# Substitutions in a minibinder against alpha-ribazole phosphatase

The starting design is a 68-residue minibinder with three helices, and it has no reliably predicted position on its target, alpha-ribazole phosphatase from Pseudomonadota. Nothing here is measured: all structures and effects on binding are computed.

Target sequence: MKIILVRHGEPDLPFWRNVKASEFQQWIKFYNSAGIKKENLPPKEVCEVVSDCSTVVCSDLPRSIESAKALGVTTVNYIDPIFREMGLPYVDWNFPKLSPTIWATLFRLLWFAGFSRNSESLKSGKLRATGAAEKLKDFAHEHGSVTFVGHGMINRFLANELLSSGWRGPLNPGKRYWEFGVYEYINA

Starting design: SEEYARLLQLLGERAREAGLGDDETRDFLDFAQYDVDLDEVADASDDPDDPAARAARERFMDLYHTYN

Folding the sequences together gives this model.
């Protein structure tokens, strides 16, 4: 049985100038509503790995769904909010102004340290990832394989869940757009 | 300059609190230094086509993709 974890393609985001932390929420909303750049085609390697998989699963975020379509999937078998990216916390700081990607990285780091204002906690995110991993295992048991076209952080938590429950694969499911990890259950 | 140094110290403290090692914190600070310096602070890396600025941007984007 196989589970393939894929990170979506590059989001179709306009240029954003540096913003206050208090303005960062608007960027998060825009990011979550954006699809992927049309010119960002999936590399041949991920297309080949996914081509033999009969079952495809996405989150309900546009970038996840559009990435599956770019991989040549005509119908996504299952879409569920349980598969959304881990939430990002934020605060209403009016200084300094930073690019949104720097804010996202800073607030993600704070999230790991226990900061969860305006977001799900690390503990809640881990529990959601456990439930999401069980759904992926159920699909793999039923169909022999499943591809999840997902997100950077949720994929890391899913990989940890799989590795801790008898699945074998890479410690890191990939971190750049279109990168992926293949996880196999070989215990009888 | 003083405000700039204070900002980098704050960002470094936050990165270390979150568990970044020395190399990861340096990469984060290198790109943040470039990005924060958009308005008026003079810096050897204020040219966006400067190879050192490009390298710092790439190191930070690796960090960004690690956590996002």
């Amino acid at each position: 049985m196989k589970i393939i974890l894929v990170r979506h393609g590059e989001p179709d985001l306009p240029f954003w100038r540096n913003v206050k932390a208090s303005e960062f929420q608007q960027w998060i909303k825009f990011y979550n509503s954006a699809g992927i750049k049309k010119e960002n085609l999936p590399p041949k390697e991920v297309c080949e790995v996914v081509s033999d998989c009969s079952t495809v699963v996405c989150s309900d975020l546009p970038r996840s769904i559009e990435s599956a379509k770019a991989l040549g999937v005509t119908t996504v078998n299952y879409i569920d909010p349980i598969f959304r990216e881990m939430g990002l916390p934020y605060v209403d700081w009016n200084f300094p102004k930073l690019s949104p990607t720097i804010w996202a990285t800073l607030f993600r780091l704070l999230w790991f340290a226990g900061f969860s204002r305006n977001s799900e906690s690390l503990k809640s995110g881990k529990l959601r990832a456990t439930g999401a991993a069980e759904k992926l295992k159920d699909f793999a048991h039923e169909h022999g394989s499943v591809t999840f076209v997902g997100h950077g952080m949720i994929n890391r938590f899913l990989a940890n869940e799989l590795l801790s429950s008898g699945w074998r694969g890479p410690l890191n499911p990939g971190k750049r757009y279109w990168e992926f990890g293949v996880y196999e259950y070989i215990n009888a | 300059s003083e405000e700039y140094a204070r900002l980098l110290q704050l960002l470094g403290e936050r990165a270390r609190e979150a568990g970044l090692g020395d190399d990861e914190t340096r990469d984060f600070l290198d790109f943040a230094q470039y990005d924060v310096d958009l308005d008026e602070v003079a810096d050897a890396s204020d040219d966006p086509d400067d190879p050192a600025a490009r390298a710092a941007r790439e190191r930070f984007m690796d960090l960004y993709h690690t956590y996002n």

Each design is made from the best design so far and compared with it. All substitutions are in the binder.

## Design 1: L7F and F31L

L7F with F31L is predicted to be neutral for binding. Helix 1 gains an aromatic ring and helix 2 loses one, with both positions staying hydrophobic. Neither version settles clearly on the target, so there are no dependable contacts to compare. The starting design stays.

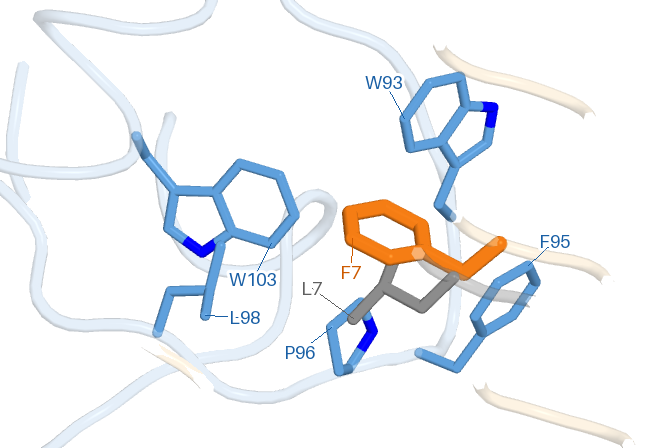
L7F near target W93, F95 and P96, with the old binder laid onto the new pose (old side chain gray, new one orange, target residues blue). Dashes in these pictures mark polar contacts in a single prediction; the description keeps to bonds found in a majority of the models.

## Design 2: H65E and T66Y

For binding to the target, H65E with T66Y is predicted to be detrimental. The pair puts a negative charge and a bulky ring side by side in helix 3. The binder's placement is uncertain before and after, so contacts cannot explain the decline. Neither substitution is kept.

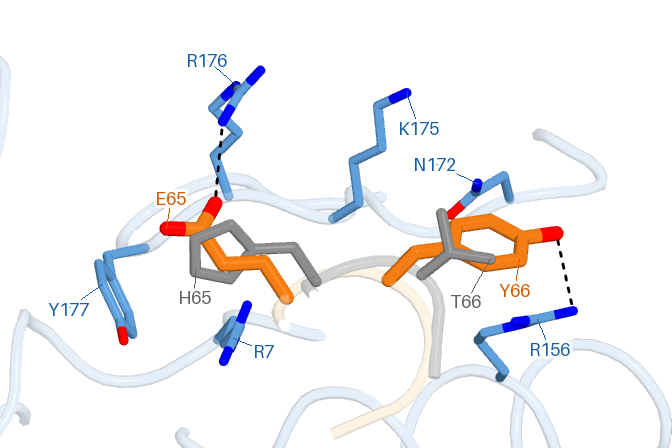
H65E and T66Y near target R7, R156, K175 and R176.

## Design 3: V36W, D62Y and H65R

For the V36W, D62Y and H65R variant, the predicted affinity holds steady. Helix 2 gains a large aromatic side chain, while helix 3 trades an acid for tyrosine and gains a positive charge. These changes still yield no well-defined complex, and they are not carried forward.

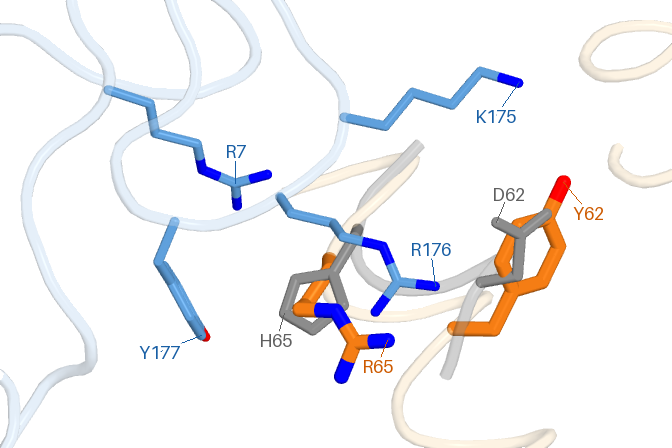
H65R and D62Y beside target R7, K175, R176 and Y177.

## Design 4: A15G and D62L

A15G with D62L is computed to be unfavorable for binding. Glycine tends to loosen a helix and may do so in helix 1, while leucine removes a charge from helix 3. With the interface unresolved, neither can be singled out. The starting design remains the best design so far.

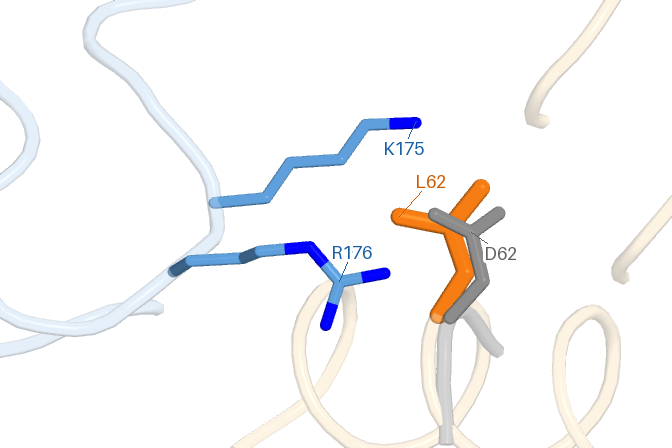
D62L next to target K175 and R176.

## Design 5: L7I and L20S

For binding to the target, L7I with L20S is expected to be neutral. Isoleucine reshapes a hydrophobic side chain in helix 1, and serine makes the following loop more polar. How the binder sits remains unclear, and both are set aside.

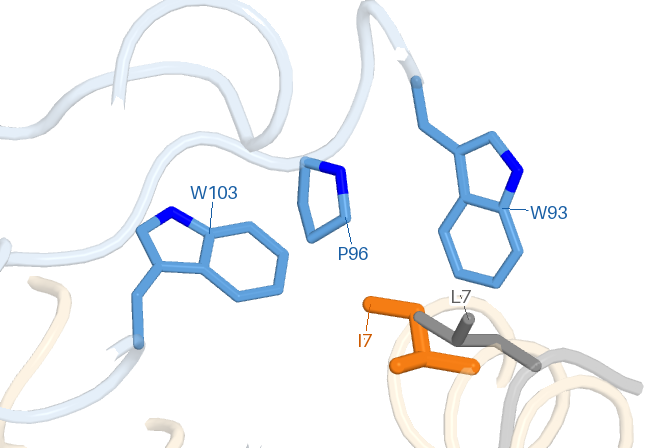
L7I near target W93, P96 and W103, with the old binder laid onto the new pose.

## Design 6: R14I and A18Q

For the R14I and A18Q variant, the predicted affinity improves greatly, and the binder now takes a well-defined position. In helix 1, I14 lies against target W93, L110 and F115, a hydrophobic patch that plausibly suits isoleucine better than charged arginine. One turn along, binder Q18 rests on target A113, G114 and F115 and hydrogen bonds to the F115 backbone, which an alanine side chain cannot do.

The substitutions arrive together, so their separate contributions are unknown. Both are carried forward.

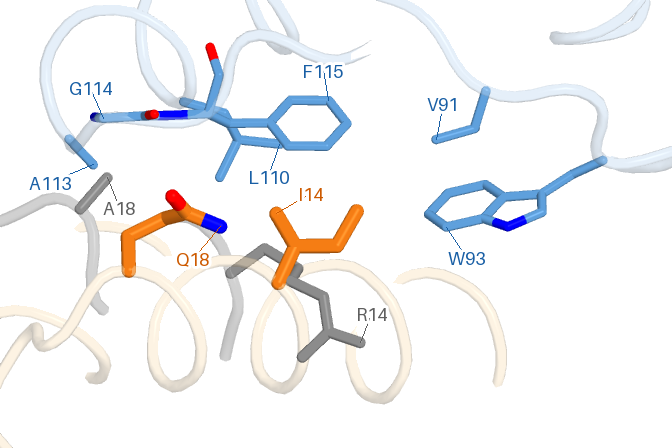
R14I and A18Q against target W93, L110, A113 and F115, with the old binder laid onto the new pose.

## Design 7: E3Y and H65W

E3Y with H65W is predicted to be unfavorable for binding. In helix 1, Y3 keeps the glutamate's contact with target F95 and adds P96. In helix 3, W65 still lies against target R176 and Y177 and reaches K175, but lacks the histidine's hydrogen bond to target R7 and its backbone hydrogen bond to target R156. Those losses may outweigh the gains, which include a bond from the binder's N68 backbone to target R7. Neither substitution is kept.

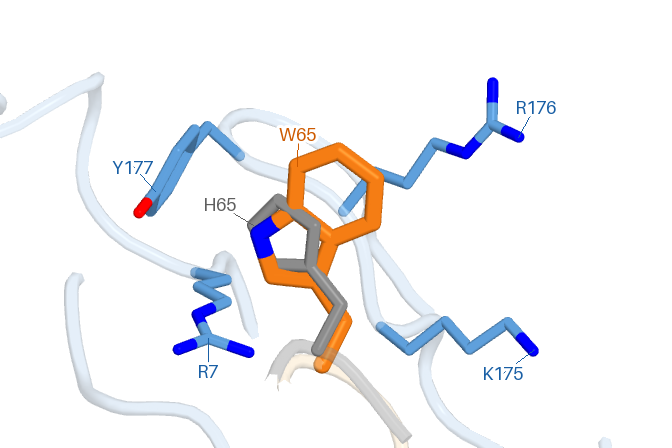
H65W among target R7, K175, R176 and Y177.

## Design 8: F28L and F60I

For binding to the target, F28L with F60I is modelled as beneficial. In helix 2, L28 touches target L109 and L110 as phenylalanine does. In helix 3, I60 keeps target I102 but no longer reaches S99.

Elsewhere, binder L11 gains target L110 and binder D35 gains target I102 and L106, while binder V36, L38 and V41 lose contacts. The smaller side chains may let the helices settle differently, though neither is tested alone. This becomes the best design so far.

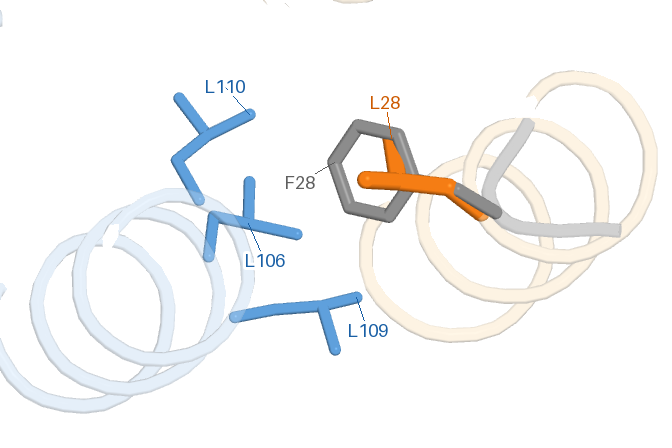
F28L beside target L106, L109 and L110.

## Design 9: Y4D, Y64W and H65Q

For the Y4D, Y64W and H65Q variant, the computed affinity declines sharply, and the binder loses its defined position. Beforehand, binder Y4 touches target P96, binder Y64 fits against target W27, T101 and A104 while hydrogen bonding to Y31, and binder H65 bonds to target R7 and R156. Tryptophan may be too bulky at position 64, but any of the three changes could contribute. All are dropped.

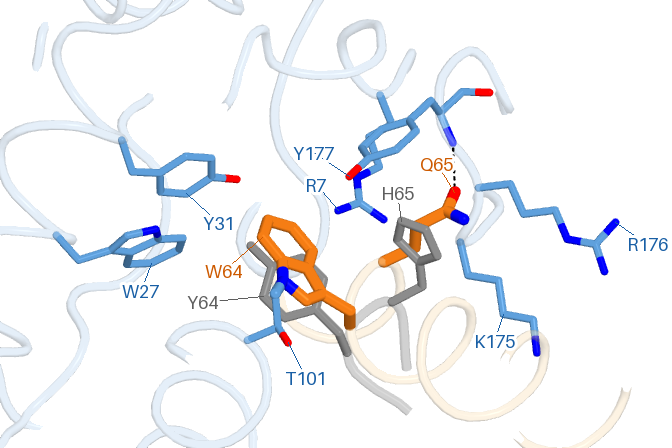
Y64W and H65Q near target R7, W27, Y31 and Y177.

## Design 10: E3G, Q18V and T66S

The combination of E3G, Q18V and T66S is predicted to be strongly unfavorable for binding, and leaves no reliable placement. Glycine removes the side chain that meets target F95 and P96. Valine cannot make glutamine's hydrogen bond to the target F115 backbone. Serine retains a hydroxyl, so it seems the mildest change, although binder T66 bonds to target K175 and, through its backbone, R156. None is kept.

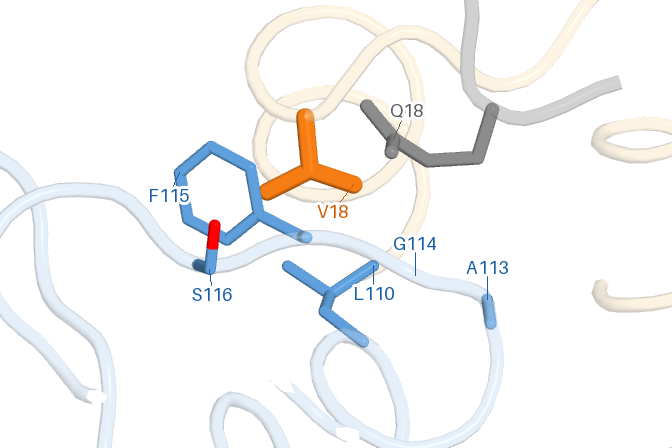
Q18V near target A113, G114 and F115, with the variant laid onto the earlier design's pose.

## Design 11: L20R and D39P

For binding to the target, L20R with D39P is expected to be highly detrimental. In the loop, R20 keeps leucine's contact with target A113. In helix 2, D39 hydrogen bonds to target N18 and S99 and touches L98 and I102, whereas P39 makes no lasting contact. Proline may also distort the helix, consistent with nearby binder D35 losing target I102 and L106. Binder Q18 loses its bond to target F115 too. The pair is discarded.

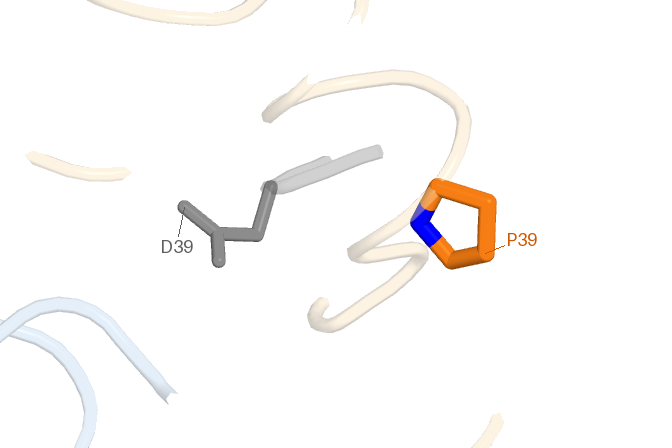
D39P, with the old binder laid onto the new pose and no target residue close enough to draw.

## Design 12: D35Q and Y64F

For the D35Q and Y64F variant, the modelled affinity holds steady. Binder Q35 keeps target I102 and exchanges L106 for T105. Binder F64 stays against target W27, T101 and A104 but has no hydroxyl to bond to Y31. This suggests that the ring matters more than the hydrogen bond, unless D35Q offsets a loss. The best design so far is unchanged.

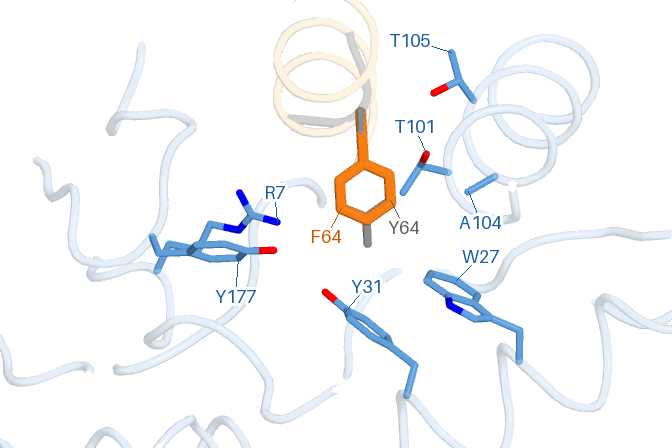
Y64F among target W27, Y31, T101 and A104.

## Design 13: L7K and Y64I

L7K with Y64I is computed to be very unfavorable for binding, and the binder's position becomes uncertain. Lysine puts a charge where binder L7 meets the hydrophobic target residues W93, P96 and W103. Isoleucine removes the flat ring that both tyrosine and phenylalanine present to target W27, T101 and A104. Either change could explain the decline, and neither is kept.

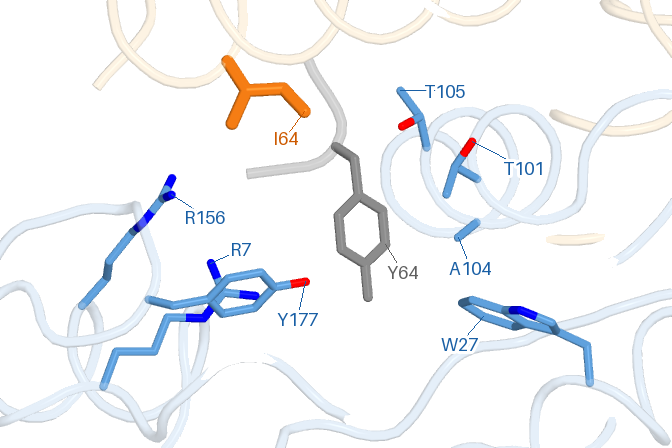
Y64I near target W27, T101 and A104, with the variant laid onto the earlier design's pose.

## Design 14: L28F, D35M and D39Q

For binding to the target, L28F, D35M and D39Q together are predicted to be beneficial. All lie in helix 2. Position 28 returns to phenylalanine and still touches target L109 and L110. Binder M35 meets target I102 and T105 in place of I102 and L106, and probably suits this largely nonpolar surface better than aspartate.

Binder Q39 keeps target L98, I102 and the bond to the S99 backbone. It gives up aspartate's other hydrogen bonds but adds one to the target K97 backbone, while binder D43 takes over bonding to target N18. No substitution can be credited alone, and all three are carried forward.

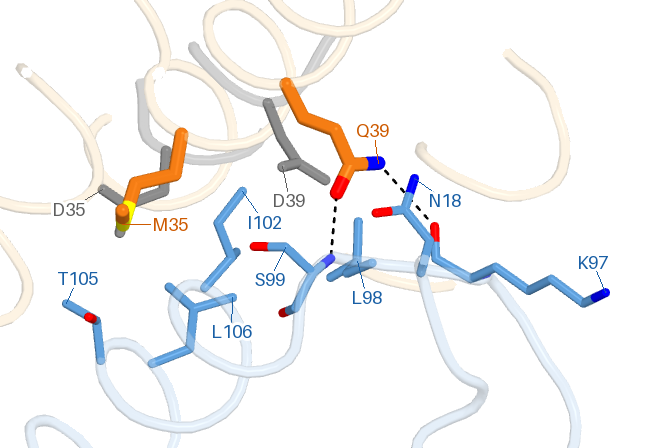
D39Q and D35M along target K97, L98, S99, I102 and T105.

## Design 15: L11K and N68D

For the L11K and N68D variant, the predicted affinity declines steeply. In helix 1, L11 rests against target W93, but K11 finds no stable partner, and binder Y4 and L7 also lose contacts. At the binder's C-terminus, N68 touches and hydrogen bonds to target R108, whereas D68 sits near the negatively charged target E85. Lost hydrophobic contact and charge repulsion may both contribute, despite a new salt bridge from binder E17 to target R117. Both substitutions are dropped.

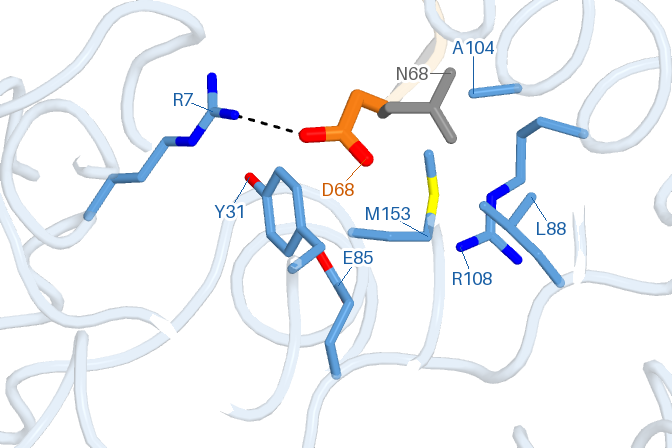
N68D near target E85, L88 and R108.

## The best design and what the target wants

Design 14 is the best overall and is predicted to bind far better than the start. It carries R14I, A18Q, D35M, D39Q and F60I.

Final design: SEEYARLLQLLGEIAREQGLGDDETRDFLDFAQYMVDLQEVADASDDPDDPAARAARERIMDLYHTYN

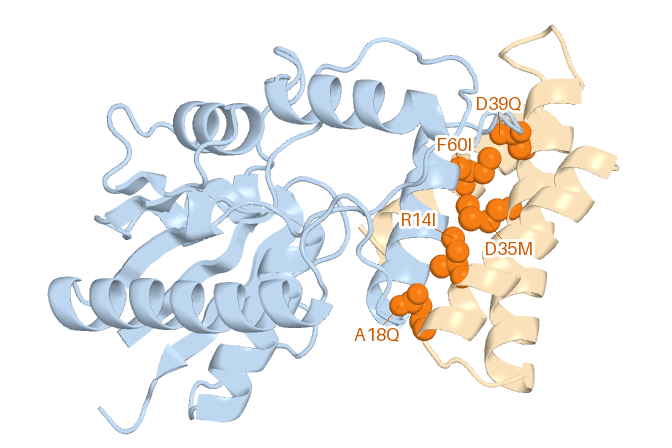
The whole final complex, with the target pale blue, the binder pale orange and side chains that differ from the start as orange spheres.

The predictions favor a hydrophobic binder face supported by hydrogen bonds, though each preference is inferred from combined substitutions. Helix 1 wants nonpolar side chains at positions 7, 11 and 14 around target W93, and glutamine at 18 to reach the target F115 backbone. Helix 2 accepts leucine or phenylalanine at 28, and does best with methionine at 35 against target I102 and glutamine at 39 bonding to the target backbone. Helix 3 is favored with isoleucine at 60, tyrosine or phenylalanine at 64, and H65 and T66 bonding to the basic patch of target R7, R156 and K175.

The predictions argue against charges at binder positions 7, 11 and 14, valine at 18, proline at 39, tryptophan or isoleucine at 64, and an acid at 68 near target E85.